Student: Which surface does this antibody Fv cover on its target, the hybrid sensory histidine kinase BarA from Methanothrix?

Target: MPTRSKLNILLAEDNPVNQMTALIILKKLGYRADTANNGHEVLLALEDHPYDLVLMDIQMPEMDGIEATKIIRKRWPQGPKIIVVTAFDPEICRDLCYEVGADDFLNKPVKPEELDAAIERSMGEVFKAVS

Starting Fv: VH: QITLKESGPTLVKPTQTLTLTCTVSGFSLTRLLVHWIRQPPGKALEWLGVISHSGETFYNAAFMSRLTITKDNSKNQVVLTMNNMDPVDTATYYCARREYSSMSLGYWGQGTLVTVSS VL: DIQMTQSPSSLSASVGDRVTITCKASQDISFLLAWYQQKPGKAPKLLIYDRNKLQTGVPDRFSGSGYGTDFTFTISSLQPEDIATYFCQQMNGNGMTFGQGTKLEIK

This is the structural model for those sequences.
């Protein structure tokens, strides 16, 4: 299956342990990701390199993921898919996530099966075209 | 324009059940959540609970044995029921909604004072 | 349950003074802190959301800062209409906790 390793994924996570855990989960699922430690670093990365998907933790210092998501949608309206990672229950935060321009969201702690399903939902047209 | 308004009894006897209704306009309960908060006279605000767009409820653990929150999307109403009222439950009761692009509460009802006494 | 400890509990200041109020959370709440103003007999008014973002229509003499557990609210130059109780509120997770408030008075 050729397309998983070819997806350009950016993981935005400020906690080094959480970042490493998420990278391990992604690698086990056949993905690779670059990293960013706050919203500013996400914006810099998008200026330098196209990404298919951003995994955006909203709870970051300097620039949080909500603010970063709004800026990304303003600057790149056809930009990457954005999956928000949040401690809020999806039942509580769903409308907020759509307001800020996210395509989907995941509840912490992130489970491998839920992460894989969210990526496949967001990237479904790419996977269809390959098969 | 977004409005929230609390209605119900202002005097309740100890042990009775309180029922308050929050009537909303300017937004849909299928998309936005309504929180219940109370404030005893001269004291801090206390969050009571919230009902989600799908009808799931989340309650403050300190009150959850006595609380029920329900809603009717077509009537634009969210209903708070609190059992076994006590004089310490005397408070102004508010319903509130989050602001755009934030989880912070930007829209509040005017509040209704509920007095619990013999 | 996350406790919010606010200080001072009351504060007396003169018009034009810089006023500072602090909130400390019992555990990490990231950026998820708001500041409210409440005048007697009125519902709370949101001033600052997400620790440092000014609500629409709020004068820029109000500001906030902090991350994690320690947060600060500032009025850069106190005005007579700023007499109120101010309190913080955390929203990390599915519930909310409010600070006990700071009553601000004019000398």
């Amino acid at each position: 299956m050729p397309t998983r390793s070819k997806l350009n994924i950016l993981l935005a996570e400020d906690n080094p342990v959480n970042q490493m855990t998420a990278l391990i989960i992604l690698k086990k699922l056949g993905y690779r990701a670059d990293t960013a430690n706050n919203g500013h670093e996400v914006l810099l990365a998008l200026e330098d390199h196209p990404y298919d998907l951003v995994l955006m933790d909203i709870q970051m210092p300097e620039m949080d993921g909500i603010e970063a998501t709004k800026i990304i949608r303003k600057r790149w309206p056809q930009g990457p898919k954005i999956i928000v990672v949040t401690a809020f229950d999806p039942e509580i935060c769903r409308d907020l996530c759509y307001e800020v321009g996210a395509d989907d969201f995941l509840n912490k702690p992130v489970k491998p099966e839920e992460l894989d399903a969210a990526i496949e939902r967001s990237m479904g047209e790419v996977f269809k075209a390959v098969s | 324009q977004i409005t929230l308004k609390e209605s119900g009894p202002t005097l309740v006897k100890p042990t009775q059940t309180l029922t308050l209704t929050c009537t909303v306009s300017g937004f849909s309960l299928t998309r936005l959540l309504v929180h219940w908060i109370r404030q005893p006279p001269g004291k801090a605000l206390e969050w009571l609970g919230v009902i989600s767009h799908s009808g799931e409820t989340f309650y403050n653990a300190a009150f959850m044995s006595r609380l029920t929150i329900t809603k009717d999307n077509s009537k634009n109403q969210v209903v708070l029921t609190m059992n076994n009222m006590d004089p310490v439950d005397t408070a102004t009761y508010y319903c509130a909604r989050r602001e755009y692009s934030s989880m912070s509460l930007g829209y509040w009802g005017q509040g209704t004072l509920v007095t619990v006494s013999s | 349950d996350i406790q919010m400890t606010q200080s001072p509990s009351s504060l007396s200041a003169s018009v034009g003074d810089r006023v500072t109020i602090t909130c400390k959370a019992s555990q990490d709440i990231s950026f998820l802190l708001a500041w409210y103003q409440q005048k007697p007999g009125k519902a709370p008014k949101l001033l600052i959301y997400d620790r440092n973002k000014l609500q629409t229509g709020v004068p820029d003499r109000f500001s906030g800062s902090g991350y994690g557990t320690d947060f600060t609210f500032t009025i850069s130059s106190l005005q007579p209409e700023d007499i109120a109780t101010y309190f913080c509120q955390q929203m990390n997770g599915n519930g909310m906790t409010f600070g006990q408030g700071t009553k601000l008075e004019i000398k």

Tutor: The site spans helices and neighbouring loops, mixing hydrophobic side chains with many acidic ones. All structures and binding effects here are computed, with none measured experimentally. Numbering runs sequentially along each chain. Binder residues are marked VH or VL, and unmarked ones are the target's. Each trial edits the best design so far, called the reference.

Student: What does VL L32Y do in CDR-L1?

Tutor: The starting Fv has no reliable pose, so the leucine's contacts are unknown. The variant ranks worse and is dropped. Its pose is also uncertain, leaving the result unexplained.

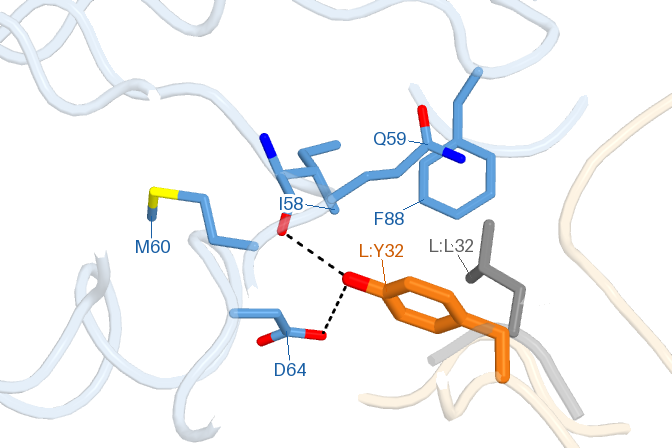
VL L32Y near Q59 and F88, with the old side chain gray, the new one orange and target residues blue. Only one of the repeated predictions is pictured each time, with dashes for its possible hydrogen bonds; the text counts only contacts that most of the models share.

Student: What about VH H53Y in CDR-H2, with VH R98F and VH Y100G in CDR-H3?

Tutor: Again, the original contacts are unknown. The trio comes out behind in the prediction, with no dependable structure to say why.

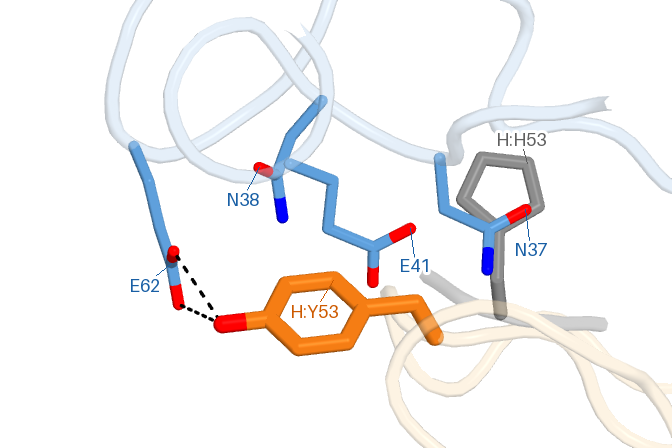
VH H53Y near N37, N38, E41 and E62, with the old binder laid onto the new pose.

Student: And VH S54L with VH S101T?

Tutor: Neither serine has known partners. This is a poorer predicted binder, still without a settled pose, so the start remains the reference.

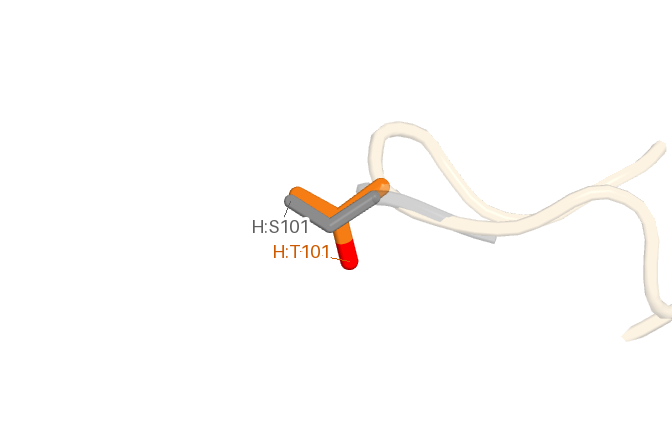
VH S101T, with the old binder laid onto the new pose and no target residue close enough to draw.

Student: How does VH R31Y fare in CDR-H1?

Tutor: The arginine's contacts cannot be assigned. The edit is predicted to be beneficial and gives the new reference. The Fv now has a credible pose, although the tyrosine only grazes helical D95 and E99, which hardly explains the gain.

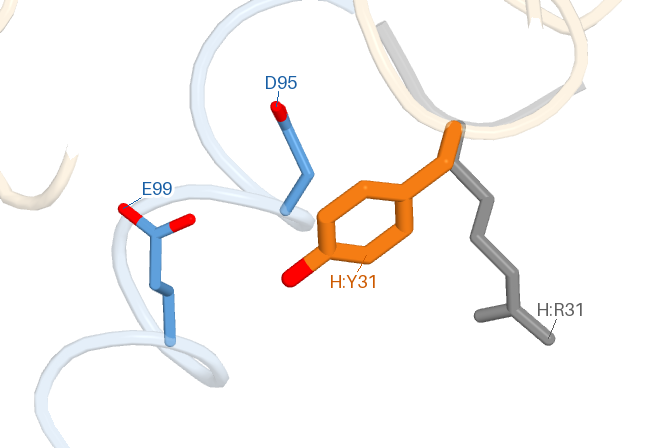
VH R31Y beside D95 and E99.

Student: What if VH Y100T joins VL G93M in CDR-L3?

Tutor: The tyrosine rests against E99, and the glycine brushes F88. The pair ranks far worse, and the pose becomes uncertain. Lost aromatic packing or crowding near F88 could be responsible.

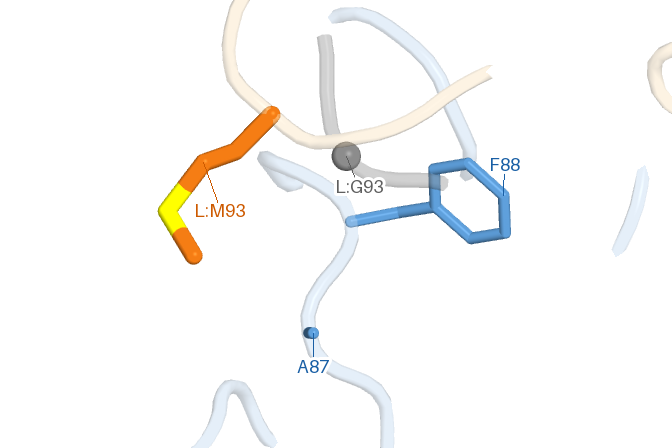
VL G93M near A87 and F88, laid onto the reference pose.

Student: What about VL S30Y, VL F31R and VL M91E?

Tutor: The serine contacts Q59, the phenylalanine lies against I58, Q59, D64 and I66, and the methionine skims F88 and I92. Together the edits are predicted to be severely damaging. No clear pose remains. Charges near hydrophobic groups may be costly, but no edit is isolated.

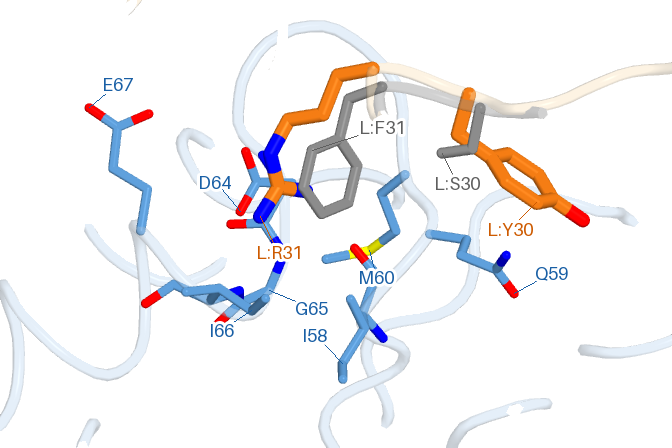
VL F31R and VL S30Y near I58, Q59, D64 and I66, laid onto the reference pose.

Student: And VH L32Y with VH E56K?

Tutor: The leucine just reaches D95, while the glutamate sits near the similarly charged E91. This variant ranks better and becomes the reference. The tyrosine hydrogen-bonds to E99, and the lysine forms a salt bridge with D89 while lying against E91. Relieving repulsion and adding a hydrogen bond could both help. Elsewhere, VH L33 meets I92 and VH H53 engages E91 and R94, though VL Y67 loses its bond to the Q59 backbone.

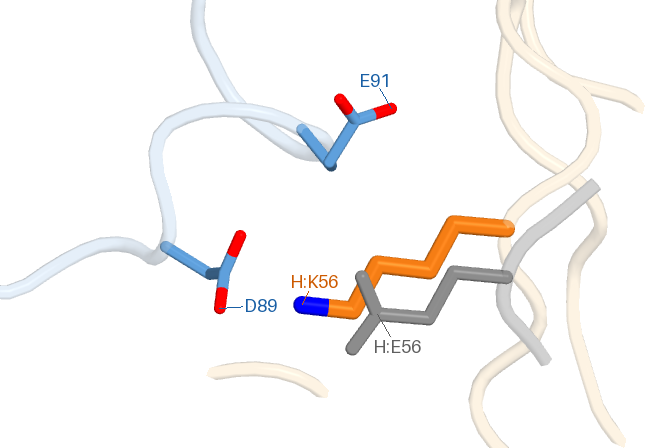
VH E56K beside D89 and E91.

Student: What does another CDR-H2 lysine, VH S52K, do?

Tutor: The serine sits against E91 and hydrogen-bonds to it. Replacing it is predicted to be strongly deleterious, and the Fv cannot be placed reliably. Despite its complementary charge, lysine probably does not fit where a small hydroxyl does.

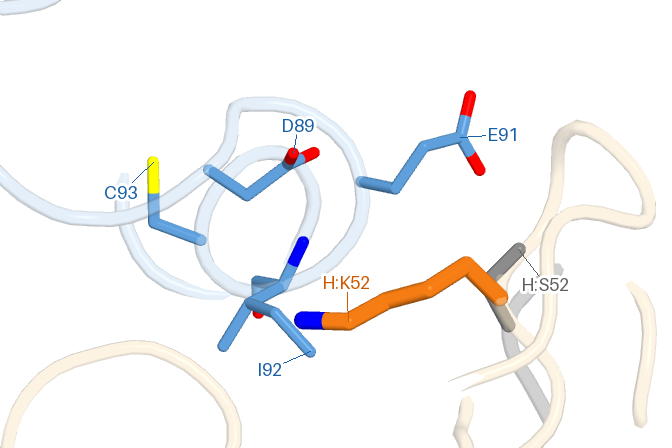
VH S52K near D89, E91 and I92, laid onto the reference pose.

Student: How about VH F58M with VL S30Q?

Tutor: The phenylalanine covers D89, E91 and I92, and the serine touches Q59. The pair comes out far behind in the prediction, without a trustworthy pose. Flexible methionine may replace a flat ring poorly, or glutamine may crowd Q59.

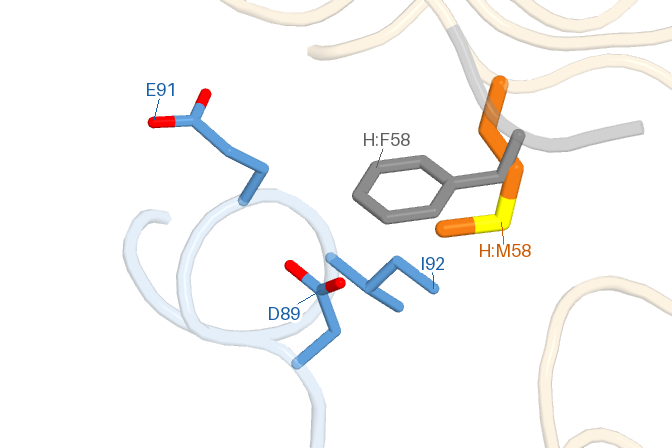
VH F58M near D89, E91 and I92.

Student: And VH K56Y with VH M103L?

Tutor: The lysine pairs with D89 and touches E91, while the methionine contacts F88 and L96. This ranks far worse. Tyrosine retains only E91, whereas leucine keeps both partners. VL F31 also loses I66, and VL N94 its bond to the D89 backbone. The missing salt bridge is a plausible cause, though not an isolated one.

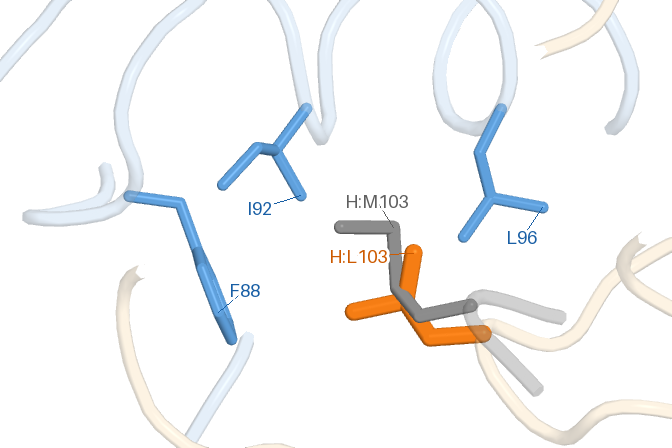
VH M103L near F88, I92 and L96.

Student: What happens with VL F31W?

Tutor: The phenylalanine still touches I58, Q59, D64 and I66. Tryptophan makes a poorer predicted binder. It keeps all those partners but I66, while VL S30 loses Q59 and acidic VL D50 approaches D64. The larger ring may shift VL unfavorably.

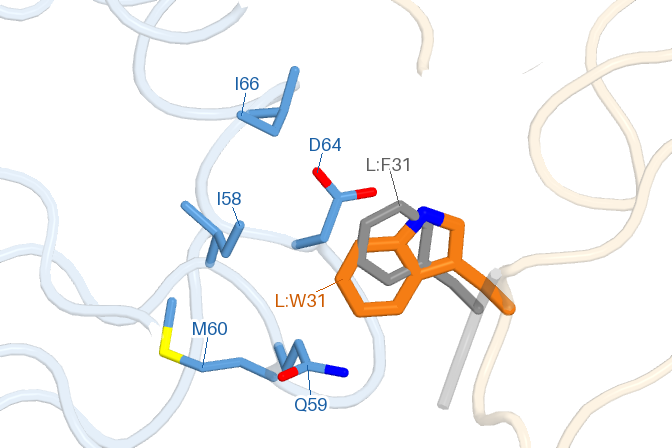
VL F31W near I58, Q59, D64 and I66.

Student: What about VH Y100A with VL N94W?

Tutor: The tyrosine leans on E99, and the asparagine touches I92 and hydrogen-bonds to the D89 backbone. The combination is predicted to be highly damaging, and the pose is unresolved. Losing either the ring or the hydrogen bond could matter.

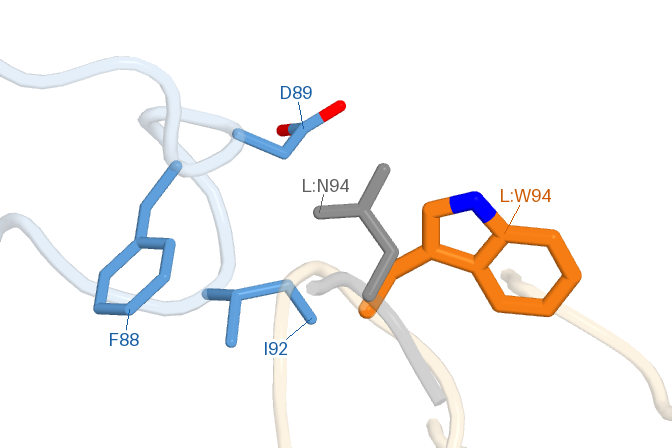
VL N94W near F88, D89 and I92.

Student: And VH Y31R, VH S101G and VH M103L together?

Tutor: The tyrosine contacts D95 and bonds to its backbone, the serine's backbone bonds to E99, and the methionine touches F88 and L96. The set comes out ahead in the prediction and is carried forward. Arginine only brushes D95, leucine keeps both contacts, and glycine's backbone bonds to K70 as well as E99. Its flexibility may help, but the credit cannot be divided. The gain comes despite VH R98 losing its D95 salt bridge, VL F31 losing I66 and VL N94 losing its D89 bond.

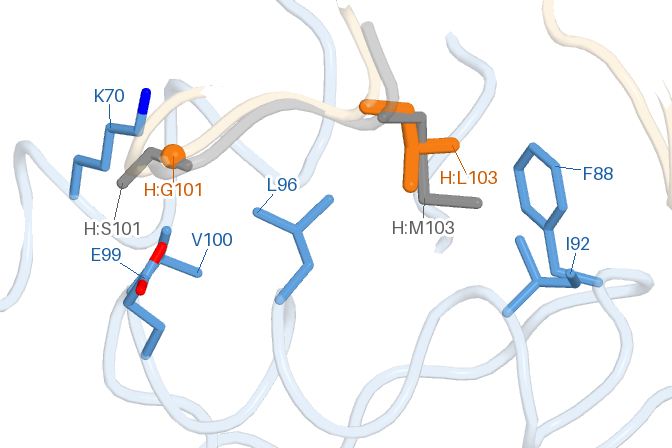
VH S101G and VH M103L near K70, F88, L96 and E99.

Student: What do VH E99R and VL M96W do?

Tutor: The glutamate grazes the target's own E99, and the methionine has no consistent partner. The pair is predicted to be advantageous, so both enter the reference. Tryptophan reaches I92, arginine makes no lasting contact, and VL F31 loses I58. Added hydrophobic packing or less negative charge near this acidic surface might explain it.

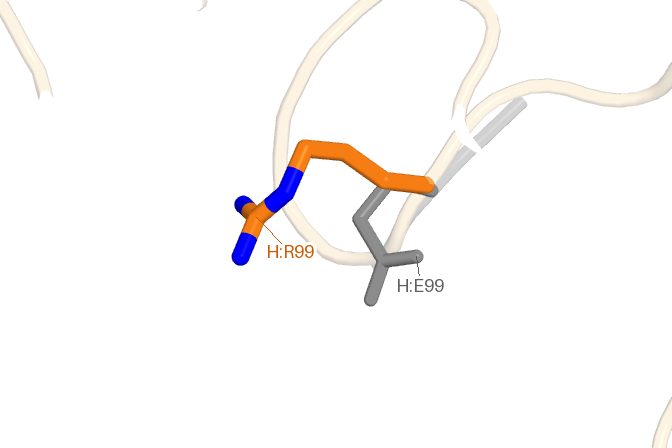
VH E99R, with no target residue close enough to draw.

Student: How does VH G101W fare?

Tutor: The glycine's backbone bonds to K70 and E99. The variant ranks worse. Tryptophan lies against K70, E99 and V100 but keeps only the E99 bond, suggesting that extra packing does not repay the lost bond or flexibility.

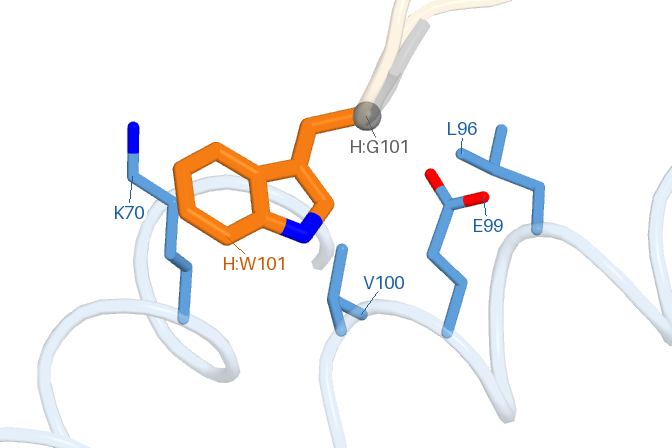
VH G101W near K70, E99 and V100.

Student: What about VH H53Y, VH F58Y and VH R98F?

Tutor: The histidine touches E91, the phenylalanine covers D89, E91 and I92, and the arginine rests on L96 while pairing with E99. This is a far poorer predicted binder. VH Y53 adds R94 and D95, and VH Y58 hydrogen-bonds to D89 but leaves I92. VH F98 scarcely reaches E99. The lost salt bridge and hydrophobic contacts probably outweigh the additions.

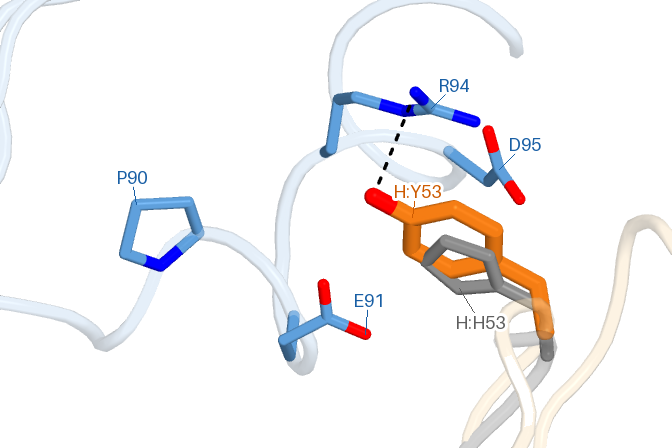
VH H53Y near E91, R94 and D95.

Student: And VH H53R, VH Y100N and VL F31R?

Tutor: The histidine contacts E91, the tyrosine E99, and the phenylalanine Q59 and D64. The trial comes out far behind in the prediction. VH R53 forms a salt bridge with D95 but approaches positive R94, VL R31 pairs with D64 but leaves Q59, and VH N100 only skims E99. VL R51 also loses its bond to the E62 backbone, and VL K53 its packing against E67. The new salt bridges apparently cannot offset the repulsion and lost contacts.

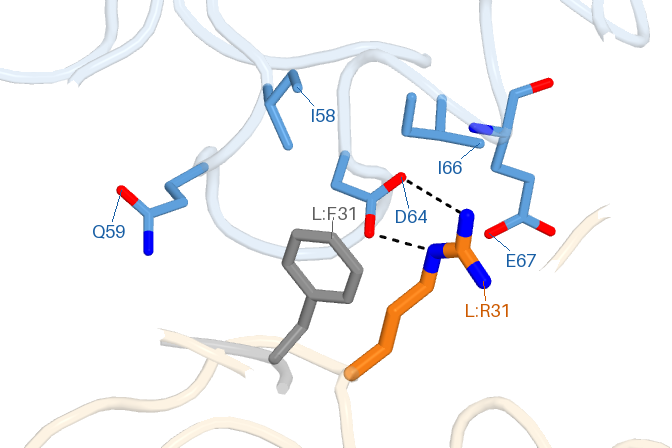
VL F31R near Q59, D64 and E67.

Student: Which design is best overall?

Tutor: The current reference ranks far better than the start. It carries VH L32Y, VH E56K, VH E99R, VH S101G, VH M103L and VL M96W, with VH R31 restored.

Final Fv: VH: QITLKESGPTLVKPTQTLTLTCTVSGFSLTRYLVHWIRQPPGKALEWLGVISHSGKTFYNAAFMSRLTITKDNSKNQVVLTMNNMDPVDTATYYCARRRYGSLSLGYWGQGTLVTVSS VL: DIQMTQSPSSLSASVGDRVTITCKASQDISFLLAWYQQKPGKAPKLLIYDRNKLQTGVPDRFSGSGYGTDFTFTISSLQPEDIATYFCQQMNGNGWTFGQGTKLEIK

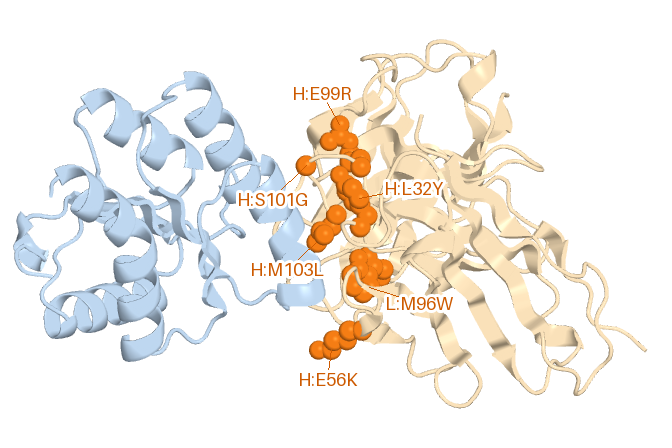
The final complex, with the target pale blue, the binder pale orange and side chains that differ from the start as orange spheres.

Student: What does this target want from a binder?

Tutor: The predictions favor well-placed positive charges: VH K56 at D89, VH R98 at E99, and VL K53 at D64 and E67. They favor hydrophobic cover for the patch of F88, I92 and L96 from VH F58, VH L103 and VL W96. Aromatics flank it, with VL F31 against Q59 and D64, and VH Y32 and VH Y100 at E99. Small residues supply hydrogen bonds: VH S52 to E91, and VH G101 to K70 and E99.

Many of these preferences rest on grouped edits or modelled contacts alone. The clearest warnings are against larger side chains at VH S52, VH G101 and VL F31. More tentatively, the predictions disfavor an acid facing E91, or giving up the rings of VH Y100 and VL F31, even for a new salt bridge.